Side-chain swaps in a nanobody modelled against a Lactobacillus ADP ribosyltransferase domain-containing protein

The starting design is a 125-residue nanobody that meets its target, an ADP ribosyltransferase domain-containing protein from Lactobacillus, through all three CDR loops. Every structure and outcome here comes from computation, and none from experiment. Residues are numbered sequentially along each chain, without an antibody numbering scheme.

Target sequence, possibly one domain of the protein: MAISKYTSSDSYKINAALRHGEELDDDMKNLQYYLDSALTKLPKYDGDKPLQRDYFFTPDGAMEFMQQFTDGDEFMDKAYISSSKGHYGEGTEQVHVTIVKSETGRDISKYNSDEKEVLFARNTKFRVSNIKLGDDDIWYMDWSEIVE

Starting nanobody: QVQLQESGGGTVQPGGSLKLSCSAAPEITSNIYDIGWFRQAPGQEREFVAGIIWYNDRPYYADSVKGRFTISRDNAMNAVYLQMNSVKAEDTAVYYCAARFLGSTGSGPRGYAYWGQGTQVTVSS

Structure prediction before any mutation:
Amino acid sequence: MAISKYTSSDSYKINAALRHGEELDDDMKNLQYYLDSALTKLPKYDGDKPLQRDYFFTPDGAMEFMQQFTDGDEFMDKAYISSSKGHYGEGTEQVHVTIVKSETGRDISKYNSDEKEVLFARNTKFRVSNIKLGDDDIWYMDWSEIVE
Amino acid sequence: QVQLQESGGGTVQPGGSLKLSCSAAPEITSNIYDIGWFRQAPGQEREFVAGIIWYNDRPYYADSVKGRFTISRDNAMNAVYLQMNSVKAEDTAVYYCAARFLGSTGSGPRGYAYWGQGTQVTVSS
């Protein structure tokens, strides 16, 4: 139930609030509580293929977004991170992330039949590498999950 | 308050044409990446049909509609149009207009924050 609610349009609202440190309303607090619980019970993604995550910006917005990342640095996302076992930007994205190492990502694809989604819990840490602007004007970077 | 509103749905014969409209509230157009059309047939998931990228007016299409449907916009009217040509029985669905914010990461319908109420298109002989 919580996974299905997250895979609807509610993911935008909860993730924006989490990243900005905003107070969740009661509906989103319930979603967070049950989603955190459900993610500990689902099978981890154990495939060999990297996961994909695309961002949709203007070119200037992508350049500004990329300023927060430096090769070799670590970061932690306060929100849930959605990723895909397949490519979903189809060349319309401005930032393409390859998650090259997944330790705790949970396969939730059965809750969204046309999605190949692997979901990371709140406060997952990654190391960034291979930042580049491609010939196609798309920013690329790799994320490798850090488990402590 | 209404952020997106569709119009233009109806019944059309196979091979015919129909034009859908989506009116976008001014308050959302300053921060969107794209406005797109999705459709949902009974018992099916919502599927992407076509979208138009706001900052450069670049259209993009699902393979199932390429060459038959055209998406366009009118900046003065804050409107997006879906011209449906050579329609087929499988195009029968409720069509939804949806908007995705700059900085979104979701795939498929999940990436879209605002949705219209939908307009029915029925292709029947």

The binder's CDR3 runs along the target's Arg53 to Phe57 stretch, with the backbones of binder Gly103 and Ser104 hydrogen-bonded to that of target Phe56. It also reaches the target's Tyr12 and Glu117. CDR1 and CDR2 lie against target residues 56 to 59 and Thr92. Each step makes one swap in the baseline, the best design so far.

1. What happens when the binder's Arg100, which rests against target Phe56 from CDR3, is changed to Trp?

Result: The swap is predicted to destabilize the complex severely, and no reliable binding pose emerges. The rigid indole may be too broad for a space that suits a flexible arginine.

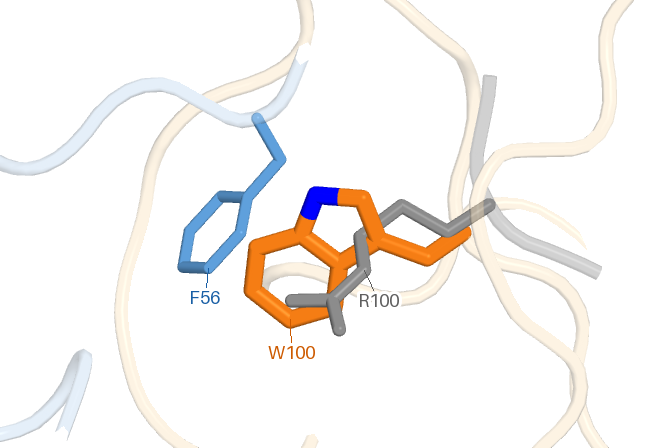
Arg100 to Trp beside target Phe56, with the old side chain gray, the new one orange and target residues blue. These views use one predicted model apiece and draw its polar contacts as dashes; only those that persist from model to model count as bonds in the text.

2. In CDR3, Thr105 lies along target Arg53, Asp54 and Tyr55, hydrogen-bonding to Arg53 and, through its backbone, to Tyr88. How does Thr105 to Val fare?

Result: Predicted binding is essentially unchanged. Valine keeps the packing and loses those hydrogen bonds, while its backbone bonds to target Tyr12. The similar branched shape apparently substitutes without the hydroxyl.

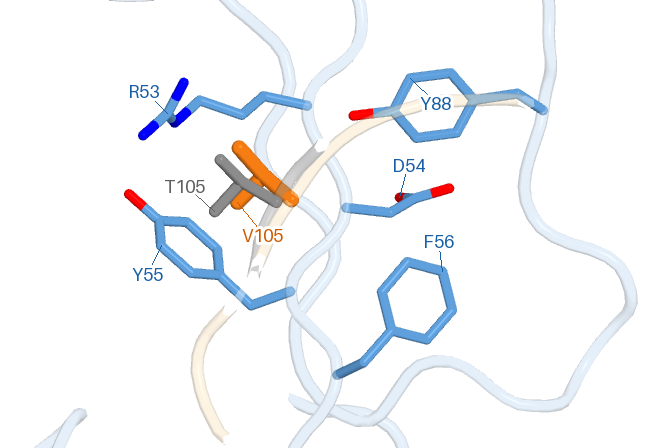
Thr105 to Val, with target Arg53 to Phe56 and Tyr88.

3. The binder's Ile53, in CDR2, only grazes target Thr92. What does Ile53 to Tyr do?

Result: The predicted loss is large, leaving no trustworthy pose. A light contact need not mean spare room, and the ring may crowd the target loop or neighboring binder residues.

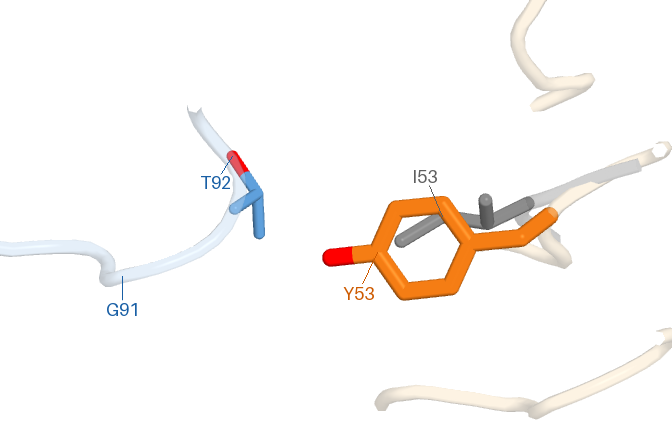
Ile53 to Tyr, near target Gly91 and Thr92.

4. At that same light contact with target Thr92, what about Ile53 to Thr?

Result: The design is predicted to bind worse. Threonine still brushes Thr92, and binder Arg110 gains a hydrogen bond to the target's Tyr6 backbone, so contacts do not explain the loss. Isoleucine's size and hydrophobicity may help support the binder's loops.

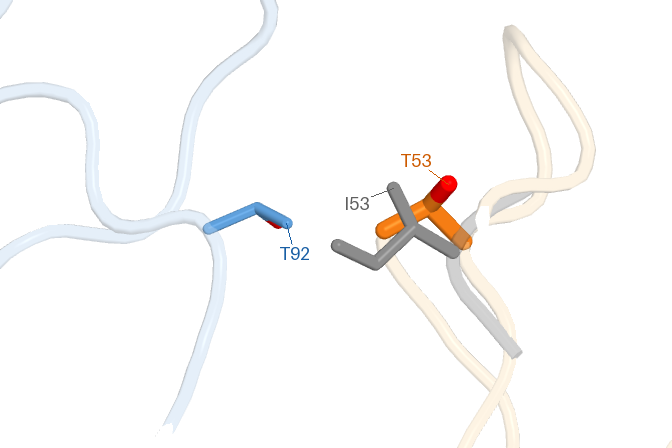
Ile53 to Thr, near target Thr92.

5. The binder's Tyr55, in CDR2, sits against target Thr58 and Pro59. What follows from Tyr55 to Arg?

Result: The modelled interface deteriorates sharply, with no convincing placement of the binder. Aromatic rings pack well on proline, and a flexible, charged chain probably cannot replace that flat face.

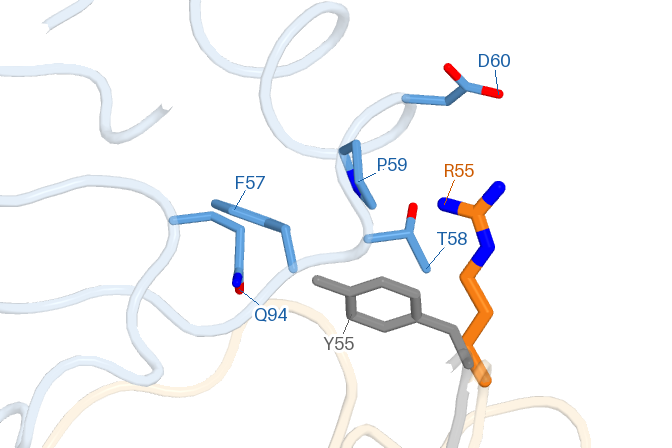
Tyr55 to Arg, with target Phe57 to Asp60 and Gln94.

6. From CDR1, Tyr33 packs against target Phe56 and Phe57 and hydrogen-bonds to the Thr92 backbone. What is the effect of Tyr33 to Ile?

Result: This is a predicted loss. Isoleucine touches both phenylalanines and Thr58 but cannot form the hydrogen bond, suggesting that hydrophobic contact alone falls short.

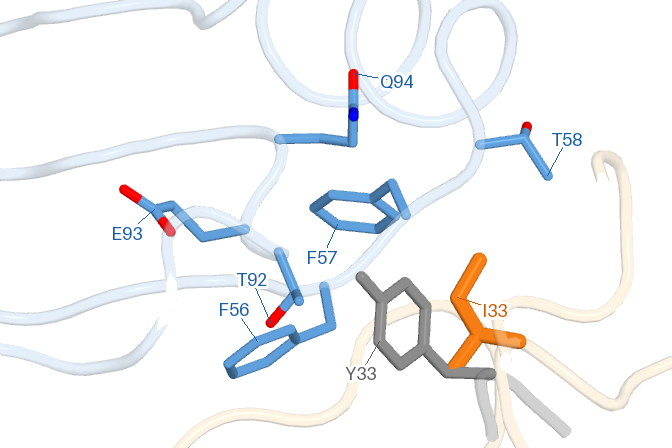
Tyr33 to Ile, with target Phe56 to Thr58 and Thr92 to Gln94.

7. Ser104, in CDR3, pairs backbone to backbone with target Phe56. How does the complex respond to Ser104 to Lys?

Result: The swap is predicted to destabilize it. The backbone bond survives, lysine reaches target Tyr12, and binder Arg110 bonds to the target's Tyr6 backbone. However, the framework's Glu45 now sits near target Asp114, and repulsion between these acids may contribute.

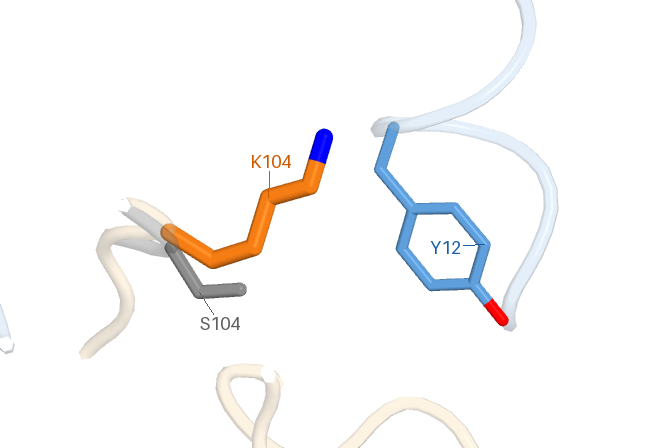
Ser104 to Lys, beside target Tyr12.

8. Tyr33 again starts with its ring on target Phe56 and Phe57 and its hydrogen bond to Thr92. What does Tyr33 to Asn bring?

Result: The modelled interface deteriorates. Asparagine keeps only the Phe56 contact. Although polar, it seems too short to span the site as tyrosine does.

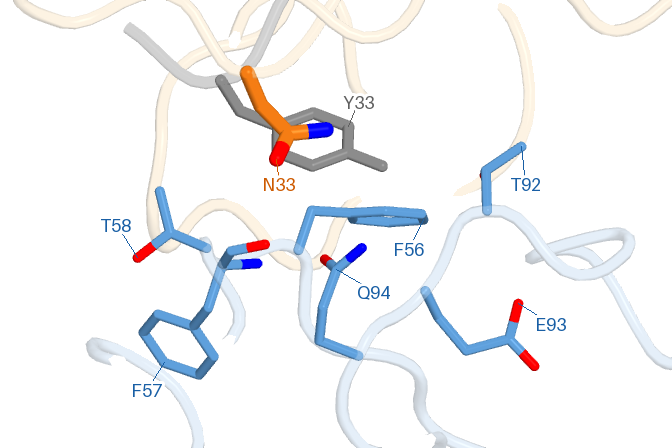
Tyr33 to Asn, with target Phe56 to Thr58 and Thr92 to Gln94.

9. Gly106, in CDR3, makes faint contact with target Phe56 and Tyr88. Does Gly106 to Ala make a difference?

Result: There is no clear predicted change. Alanine just brushes target Asp54 and Phe56, so its methyl group appears to fit without adding much.

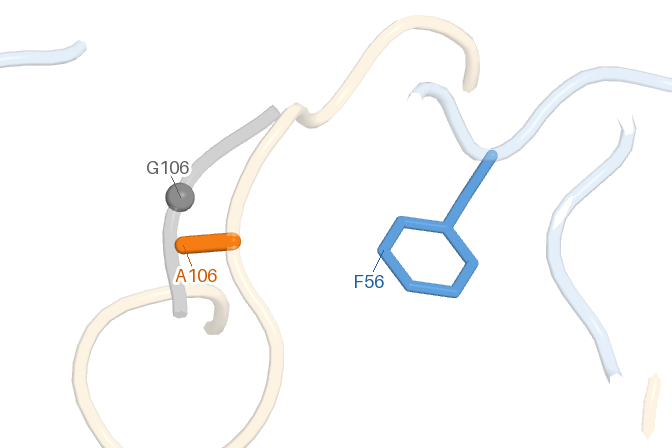
Gly106 to Ala, beside target Phe56.

10. Arg110, in CDR3, packs against target Thr7 and Glu117, forms a salt bridge with Glu117 and hydrogen-bonds to Ser82. What comes of Arg110 to Leu?

Result: The design is predicted to bind about as well as the baseline. Leucine settles against target Asn112 and Asp114, while binder Glu45 comes near the like charge of target Glu115. The new packing may compensate, or the salt bridge may be worth little because water competes for charged groups.

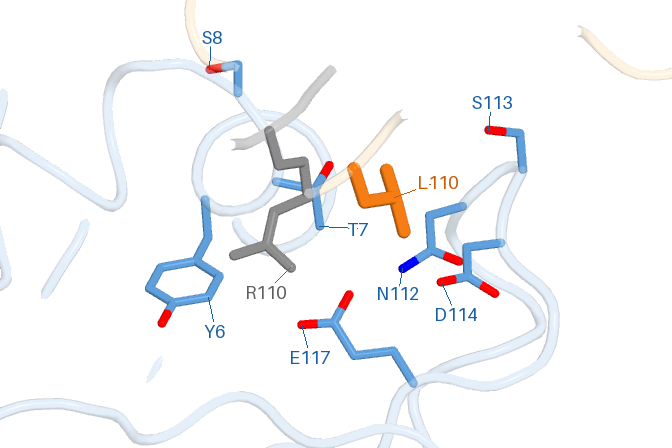
Arg110 to Leu, with target Tyr6 to Ser8, Asn112 to Asp114 and Glu117.

11. Tyr112, in CDR3, scarcely reaches target Ser9. How does Tyr112 to Leu turn out?

Result: Predicted binding is worse, and leucine makes no lasting target contact. So faint a lost contact hardly explains this. The ring may instead help hold CDR3 in shape.

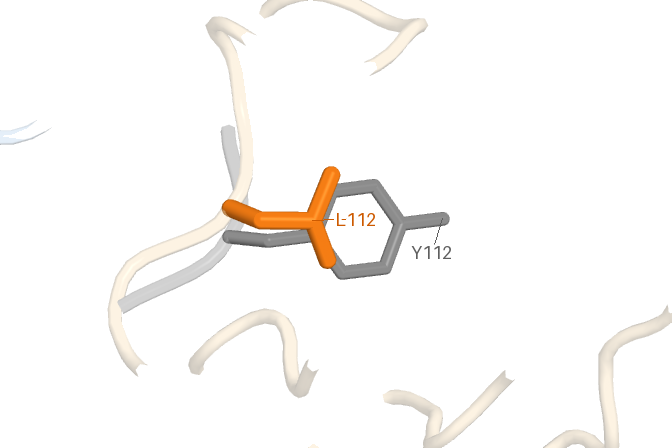
Tyr112 to Leu, with no target residue close enough to be drawn.

12. Thr105 still lies along target Arg53 to Tyr55, with hydrogen bonds to Arg53 and Tyr88. What happens with Thr105 to Gly?

Result: The swap is predicted to stabilize the complex and is carried into the baseline. Glycine itself makes little contact, but binder Gly106 now pairs its backbone with target Asp54, and binder Arg100 forms a salt bridge with target Glu90. Threonine and valine both branch close to the backbone, and removing that bulk plausibly lets the loop settle against the target strand.

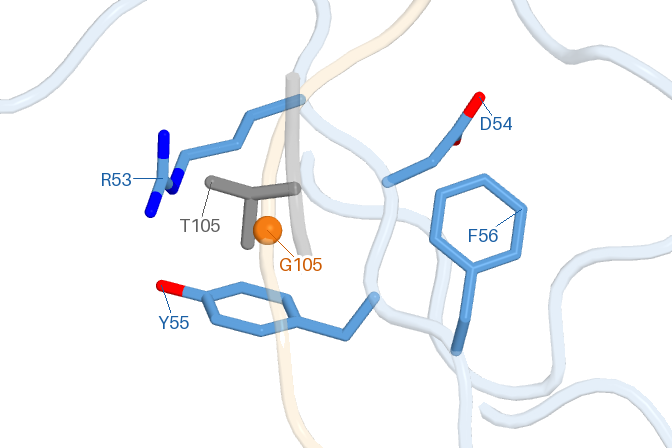
Thr105 to Gly, with target Arg53 to Phe56.

13. With Gly105 in place, the binder's Tyr55 covers target Thr58 and Pro59. What does Tyr55 to Val do?

Result: A large predicted loss follows. Valine has no persistent target contact, and binder Tyr33 loses target Phe57. New contacts from binder Ser107 to target Gln52 and binder Arg110 to target Ser82 do not compensate. Together with the arginine swap, this points to a need for the ring.

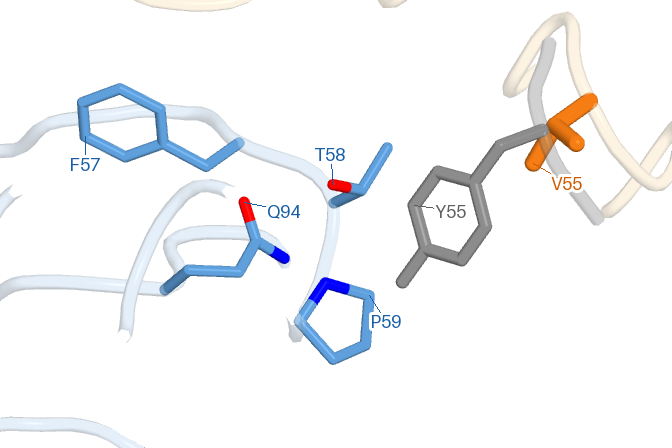
Tyr55 to Val, with target Phe57 to Pro59 and Gln94.

14. Arg100 now both touches target Phe56 and pairs with Glu90. How does Arg100 to Ile compare?

Result: It is predicted to bind worse. Isoleucine retains the Phe56 contact but not the salt bridge. Arginine probably suits this spot by combining a slender chain for packing with a charged tip, which neither isoleucine nor tryptophan offers.

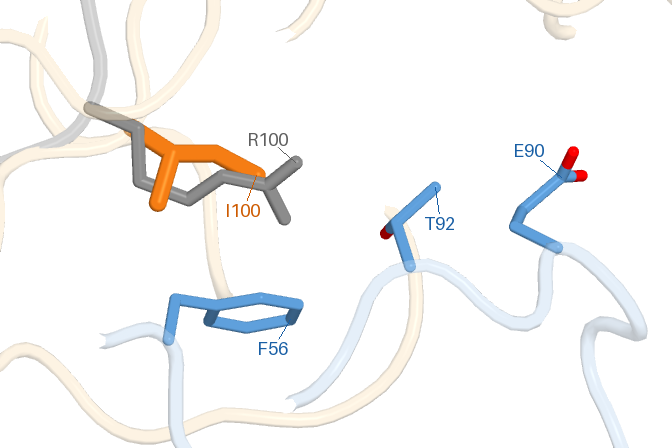
Arg100 to Ile, with target Phe56, Glu90 and Thr92.

15. Leu102, in CDR3, leans on target Phe57. What is the outcome of Leu102 to Met?

Result: The modelled interface holds about level. Methionine touches Phe57 and Thr58. Elsewhere, binder Ser107 and Pro109 pick up target Gln52 and Tyr88 respectively, while binder Arg110 stops packing on Glu117. Either hydrophobic side chain seems adequate, and leucine stays.

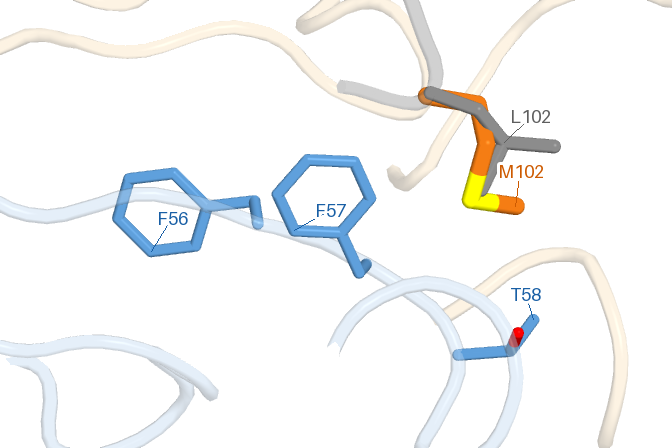
Leu102 to Met, with target Phe56 to Thr58.

16. Tyr60, in CDR2, rests on target Thr92. What results from Tyr60 to Ser?

Result: The swap is predicted to destabilize the complex. Serine makes no steady contact, probably because it is too short, and binder Glu45 ends up near target Glu115, a potentially repulsive pairing.

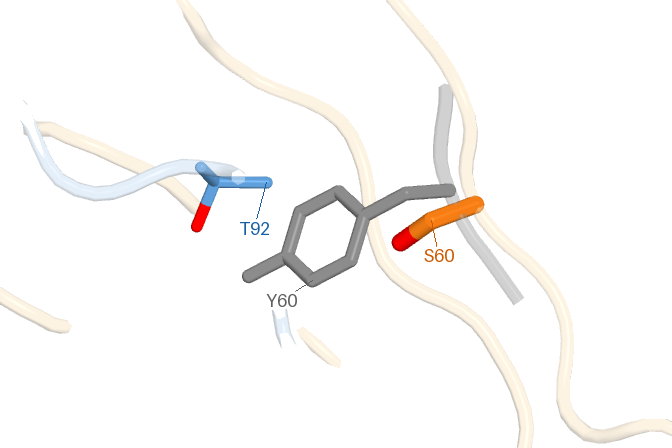
Tyr60 to Ser, near target Thr92.

17. Tyr33 links target Phe56 and Phe57 with the Thr92 backbone. What about Tyr33 to Thr?

Result: The design is predicted to bind far worse, and no dependable pose is found. Threonine has a hydroxyl but, like isoleucine and asparagine, lacks tyrosine's ring and reach, the likely common cause of these losses.

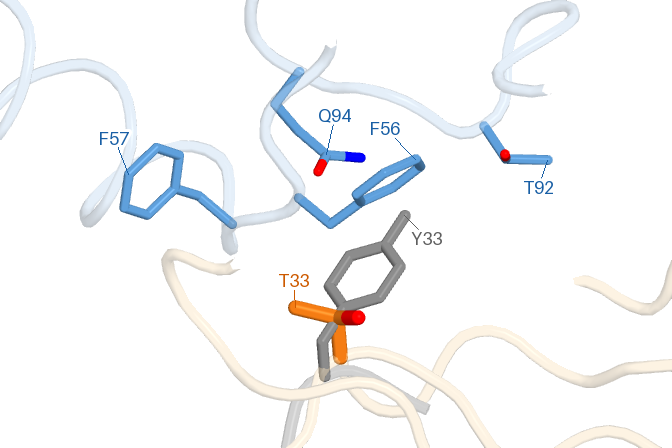
Tyr33 to Thr, with target Phe56, Phe57, Thr92 and Gln94.

18. In the current baseline, CDR3's Ser107 has only a glancing contact with target Glu115. What does Ser107 to Asn change?

Result: This is a predicted gain, and the swap is kept. Asparagine hydrogen-bonds to both the backbone and side chain of target Asp54 and packs against Asp54, Ser84 and Tyr88. Binder Arg110 shifts its packing from target Glu117 to Ser82. The amide, able to donate and accept hydrogen bonds, likely anchors the loop where serine falls short.

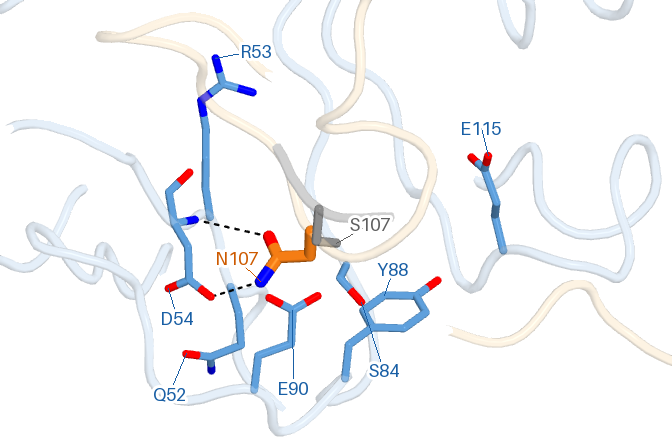
Ser107 to Asn, with target Gln52 to Asp54, Ser84, Tyr88, Glu90 and Glu115.

The best design overall carries Thr105 to Gly and Ser107 to Asn. It is predicted to bind far better than the start, although confidence in its modelled interface is only moderate.

Final nanobody: QVQLQESGGGTVQPGGSLKLSCSAAPEITSNIYDIGWFRQAPGQEREFVAGIIWYNDRPYYADSVKGRFTISRDNAMNAVYLQMNSVKAEDTAVYYCAARFLGSGGNGPRGYAYWGQGTQVTVSS

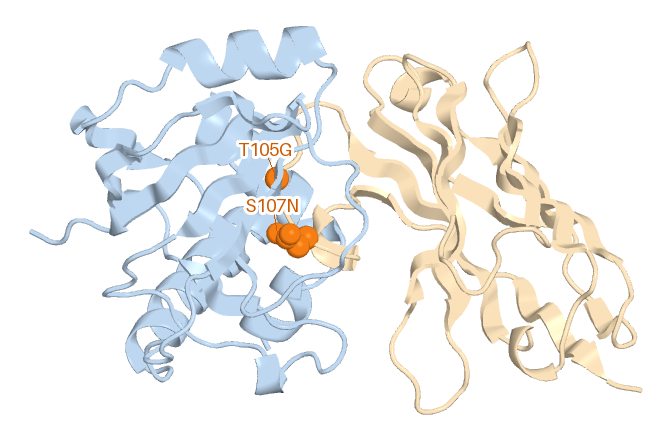
The final complex, with the target pale blue, the binder pale orange and side chains that differ from the start as orange spheres.

The predictions favor a binder whose CDR3 backbone pairs with target Asp54 and Phe56, with glycine at binder position 105 and asparagine at 107. Around that pairing they favor binder Tyr33 against target Phe56, Phe57 and Thr92, binder Tyr55 over target Thr58 and Pro59, and binder Tyr60 on target Thr92. Binder Arg100 supplies both packing on target Phe56 and a positive charge for Glu90.

There is latitude at binder positions 102 (leucine or methionine), 106 (glycine or alanine) and 110 (arginine or leucine), though these alternatives were not tried alongside Asn107. The predictions argue against trading the tyrosines at 33, 55, 60 or 112 for the non-aromatic residues tried, against bulky rings at 53 or 100, and against threonine at 53, isoleucine at 100 or lysine at 104. Even lightly contacting residues, such as the binder's Ile53 and Tyr112, appear worth keeping.